Interviewer: The target is a glutaredoxin domain-containing protein from Vitis.

Target sequence: MKCGITLTLFVLTASLCLPSSAAADHSSSDAAADFVKKTISSHKIAIFSKSYCPYCKRAKAVFKELNQVPYVVELDQREDGWNIQDALSGMVGRRTVPQVFINGKHIGGSDDTVEAYQSGDLAKLLGIAEEDSDDL

Starting nanobody: QVQLQESGGGLVQPGGSLRLSCAASGDVSSIFQVGWYRQSPGKQRELVATIFRSGRTTHVYSVKGRFTISRENAKNAWYLQMNSLKPEDTGVYYCHASLLSGSSSWGQGTQVTVSS

Designer: Every structure and outcome here reflects a computed prediction of the interface, not a laboratory measurement.

Interviewer: With each chain numbered sequentially, the first mutant carries F52Y in CDR2 and G102L in CDR3. How does it fare?

Designer: The calculation favors it, so it becomes the incumbent, the design that later swaps build on. Binder F52 lay against target strand residues I107 and G108. Tyrosine keeps G108, meets H106 and R94, and hydrogen-bonds to R94, as binder T58 now does too. Binder L102 reaches target N103, where glycine only grazed K105. Either swap could be responsible.

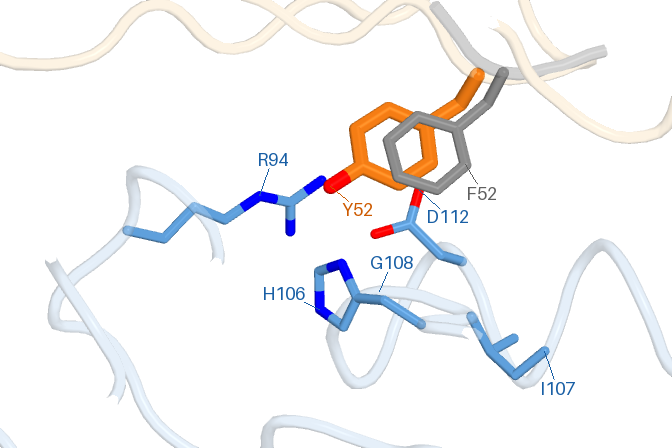
F52Y is shown with the old side chain gray, the new one orange, and target R94, H106, I107, G108 and D112 blue. Dashes in these pictures mark polar contacts in a single prediction; only those that persist from model to model count as bonds in the text.

Interviewer: What about Q33V in CDR1 with S104Q in CDR3?

Designer: That mutant is disfavored, and the incumbent stays. Binder Q33 hydrogen-bonds to the backbone of target H106, which valine's side chain cannot do, while binder Q104 gains only a glancing contact with target K105. The lost bond is a plausible cause, though neither swap is tested alone.

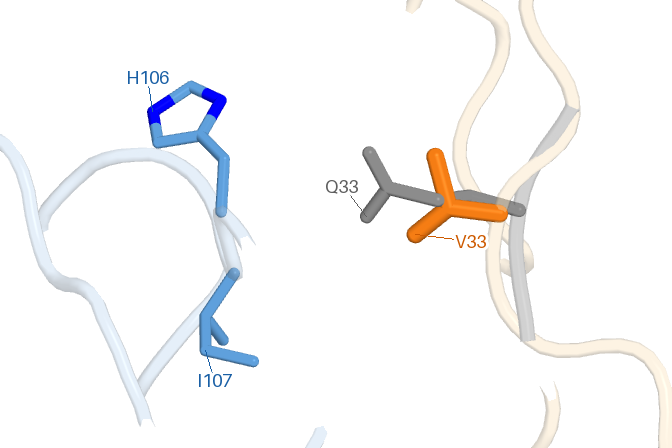
Q33V appears beside target H106 and I107.

Interviewer: And R56N with T58W, both in CDR2?

Designer: The calculation strongly disfavors the pair, so neither is kept. In the incumbent, R56 forms salt bridges with target helix residues D112 and E115, and T58 sits against the target loop at G93 and R94. The mutant has no reliable placement. I suspect asparagine forfeits the charge pairing, tryptophan crowds the loop, or both.

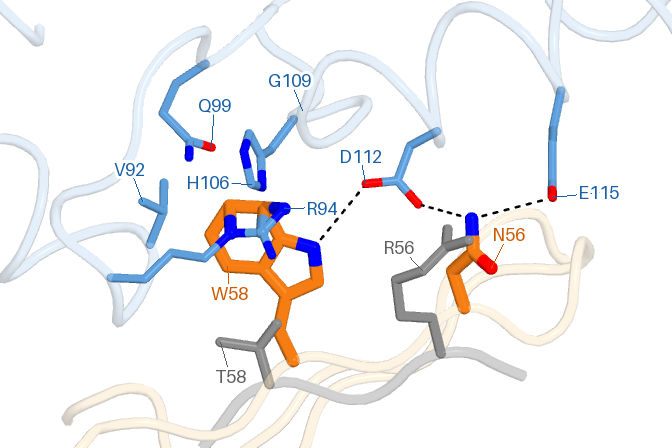
T58W and R56N are drawn with target residues including V92, R94, D112 and E115.

Interviewer: How do S98I and L102F do in CDR3?

Designer: They are favored, giving a new incumbent. Binder S98 hardly reached target K105, whereas isoleucine rests against it, plausibly along the lysine's hydrocarbon stem. Binder F102 retains target N103, adds L125, L126 and G127, and makes a backbone hydrogen bond to K105, while binder S103 loses its own. This comparison alone cannot divide the credit.

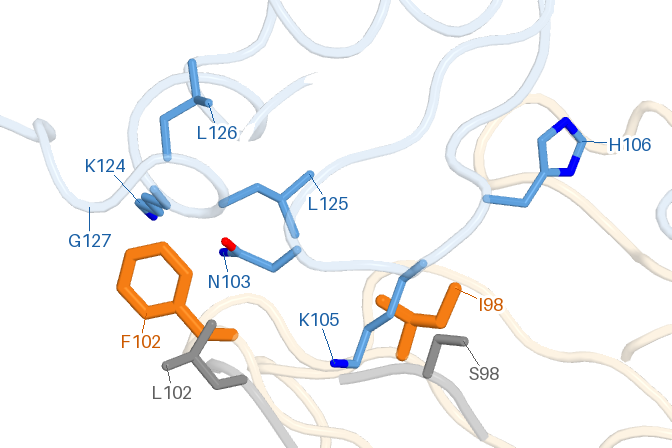
L102F and S98I are shown with target residues including N103, K105, L125 and L126.

Interviewer: Suppose CDR2 takes Y52A, S54Y and R56F.

Designer: That is heavily disfavored and dropped. Alanine removes the ring lying against target R94, G108 and D112, and phenylalanine cannot form salt bridges with D112 and E115. Binder S54 only skimmed target E115. With no dependable model of this complex, blaming those losses remains an inference.

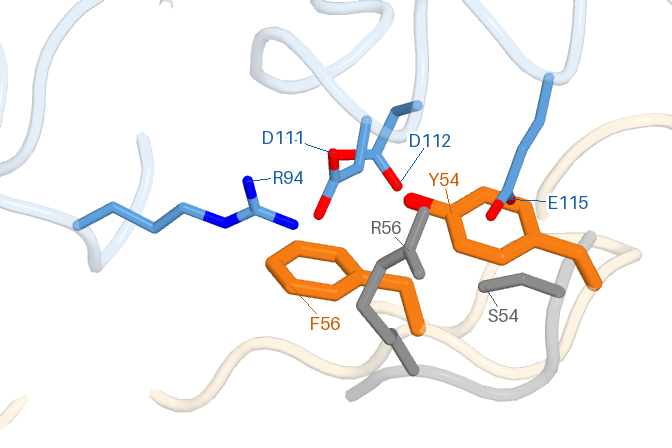
S54Y and R56F are laid onto the earlier design's pose near target R94, D111, D112 and E115.

Interviewer: What happens with I98P and L99M in CDR3?

Designer: The calculation disfavors them by a wide margin, and the incumbent holds. Its I98 leans on target K105, and its L99 just brushes target L125. The mutant cannot be placed with confidence. Proline restricts the backbone and lacks an amide hydrogen, so it may distort CDR3, but methionine is not cleared.

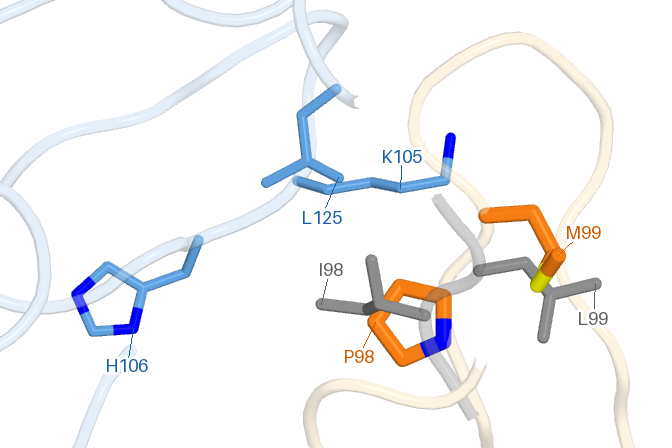
I98P and L99M are overlaid on the earlier pose beside target K105, H106 and L125.

Interviewer: And glutamine in both loops, R56Q and I98Q?

Designer: Strongly disfavored, with no trustworthy pose, so both are discarded. Glutamine lacks the charge that binder R56 offers target D112 and E115. It is also more polar than the isoleucine resting on target K105. Either loss might matter.

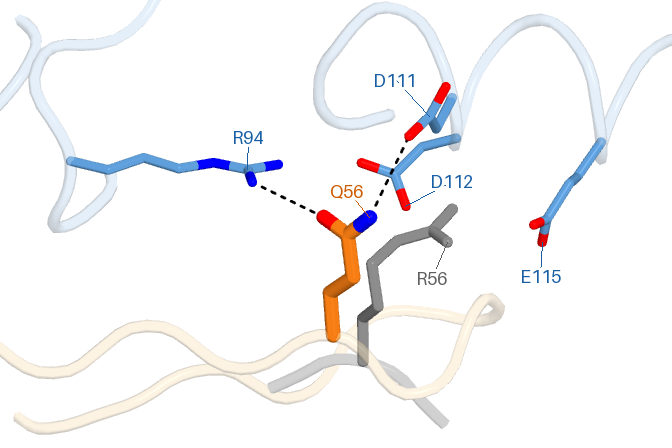
R56Q is drawn with target R94, D111, D112 and E115.

Interviewer: What does F102L do by itself?

Designer: This return to leucine is favored and carried forward. Binder L102 gives up target L126 and G127 but nestles among I102, N103, K105 and L125, keeping the backbone bond to K105. Its branched shape may fit better between strand and helix. Elsewhere, binder R56 gains a salt bridge to target D111, and binder Y52 loses its hydrogen bond to R94. The incumbent now differs from the first mutant only by S98I, which supports that swap on its own.

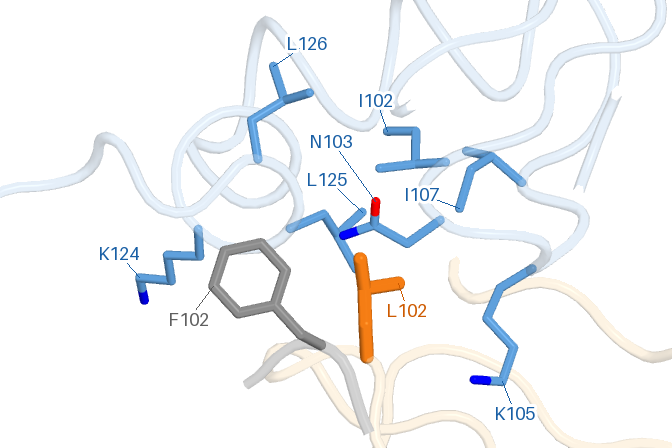
F102L appears among target residues including I102, N103, K105 and L125.

Interviewer: How about Y52D and T58D in CDR2, plus S104F in CDR3?

Designer: The calculation sharply disfavors that mutant, leaving the incumbent in place. Binder Y52 and T58 both lie against target R94, while S104 scarcely meets target K105. Aspartates might seem natural partners for an arginine, yet no convincing complex emerges. They may sacrifice packing and bring negative charge too near target D112.

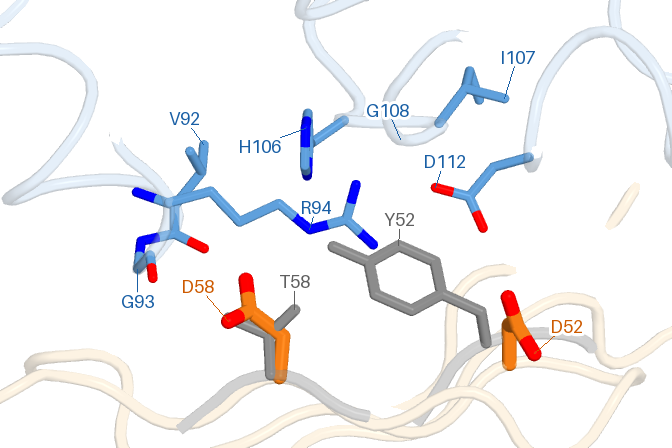
Y52D and T58D are superimposed on the earlier pose with target residues including G93, R94, H106 and D112.

Interviewer: What about the single CDR2 swap H59Y?

Designer: It is disfavored and left behind. Histidine and tyrosine both only graze target G93, so the local contacts don't explain it. Binder Y52 loses its packing against target R94 and H106, suggesting an indirect effect.

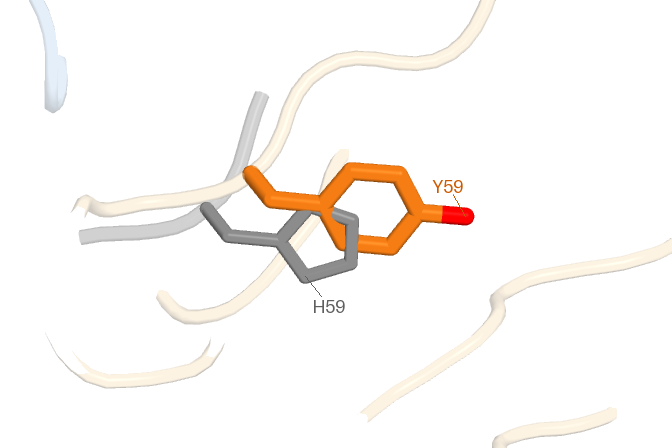
H59Y is shown with no target residue close enough to draw.

Interviewer: Take D27R and S29R in CDR1, with R53K in CDR2.

Designer: The calculation favors the trio, and all three enter the incumbent. Binder S29 had no stable partner, but R29 forms a salt bridge with D134 in the target's acidic tail. Binder K53 preserves the salt bridge to target D121, and position 27 makes no lasting contact either way. Binder R56 loses its bridge to target D111. The new pairing, or the more positive CDR1 overall, could explain the gain, but no swap is isolated.

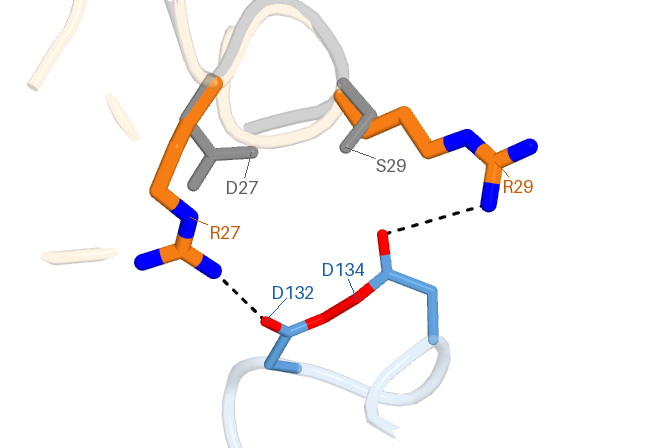
S29R and D27R are drawn with target D132 and D134.

Interviewer: And Y52N with K53W in CDR2?

Designer: They are disfavored by a large margin and not retained. The incumbent's Y52 hydrogen-bonds to target R94 and also touches H106, G108 and D112, while its K53 pairs with target D121. The mutant's placement is uncertain. Asparagine probably covers too little surface, and tryptophan cannot replace the charge.

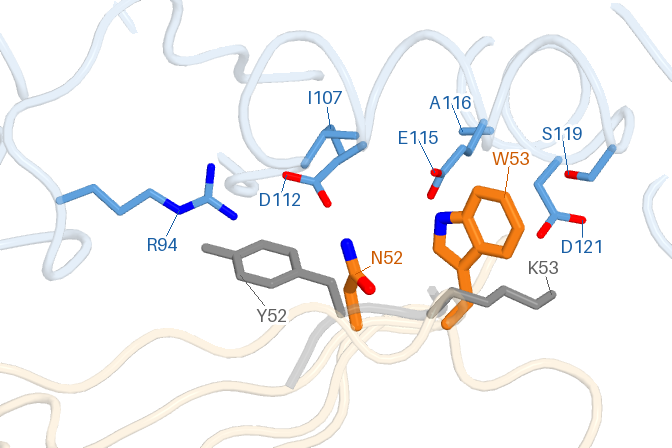
Y52N and K53W are laid onto the earlier pose with target residues including R94, D112 and D121.

Interviewer: Does L102I in CDR3 make a difference?

Designer: The calculation is about neutral, so leucine stays. The binder's isoleucine touches the same target residues, I102, N103, K105 and L125. The backbone hydrogen bond to K105 disappears, which suggests that bond is dispensable when the packing survives.

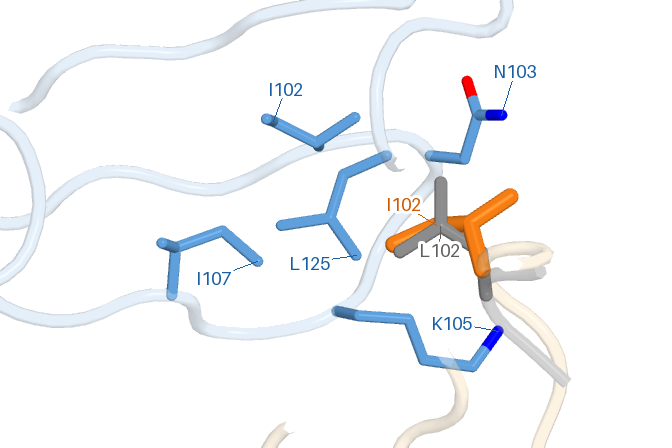
The binder's L102I is shown with target I102, N103, K105, I107 and L125.

Interviewer: What about its neighbor, S101E?

Designer: That swap is disfavored, and serine remains. Binder S101 lightly touches target E131, whereas glutamate finds no steady partner. Binder L102 also loses its packing with target I102 and N103 and its backbone bond to K105. Repulsion between the glutamates may shift the loop.

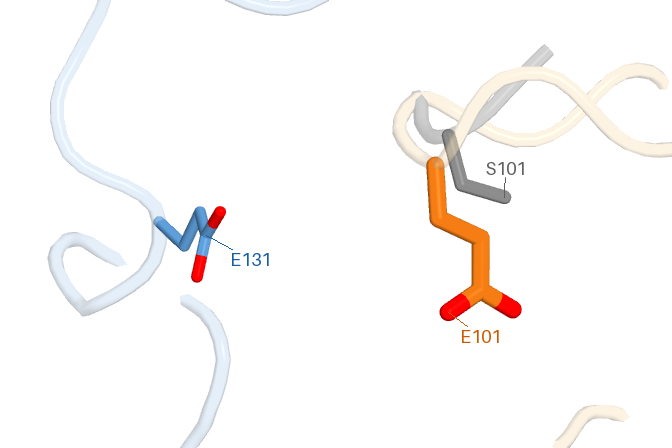
S101E appears with target E131.

Interviewer: How does a mutant with Y52L and R56L in CDR2 and S104R in CDR3 compare?

Designer: It is strongly disfavored, and the incumbent stands. Leucines cannot reproduce binder Y52's hydrogen bond to target R94 or binder R56's salt bridges to D112 and E115. Binder S104 had only a faint contact with target K105. The CDR2 losses seem the likelier cause, though there is no reliable pose to confirm that.

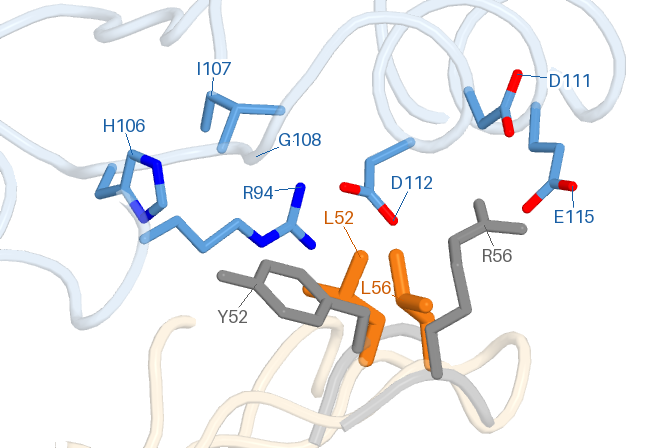
Y52L and R56L are overlaid on the earlier pose with target residues including R94, H106, D112 and E115.

Interviewer: Which design comes out best overall?

Designer: The one carrying D27R, S29R, F52Y, R53K, S98I and G102L. The calculation strongly favors it over the start, and its interface is predicted with confidence.

Final sequence: QVQLQESGGGLVQPGGSLRLSCAASGRVRSIFQVGWYRQSPGKQRELVATIYKSGRTTHVYSVKGRFTISRENAKNAWYLQMNSLKPEDTGVYYCHAILLSLSSSWGQGTQVTVSS

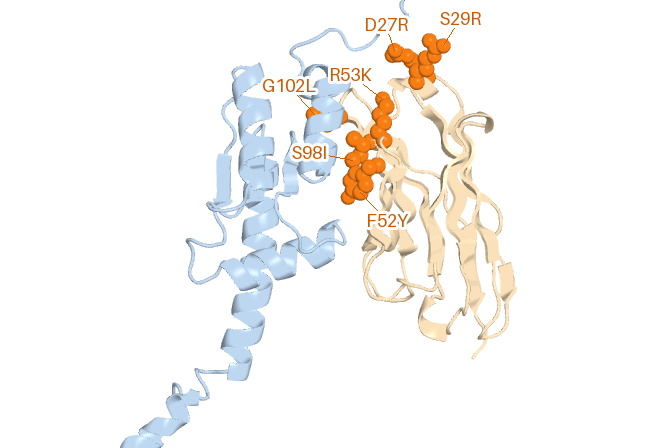
The whole final complex shows the target in pale blue, the binder in pale orange, and side chains that differ from the start as orange spheres.

Interviewer: So what does this target want from a binder?

Designer: The predictions favor positive side chains facing its acidic ones: binder R56 at target D112 and E115, lysine or arginine at binder 53 for target D121, and binder R29 at target D134. They favor binder Y52 and the compact T58 around target R94, and binder Q33 for a hydrogen bond to the target strand's backbone, at I107 in the final model.

Nonpolar side chains supply the rest. Binder I98 lies on target K105, and leucine or isoleucine at binder 102 fits between the target strand and L125. Binder F32 and L100 also cover target L125, and framework L47 meets target V92, although these three are never varied.

The predictions argue against acidic residues at binder 52, 58 and 101, tryptophan at 58, tyrosine at 59 and proline at 98. Every mutant lacking R56's charge or the aromatic ring at 52 is strongly disfavored. Each also carries other swaps, so preserving those two features is a consistent lesson, though never one tested in isolation.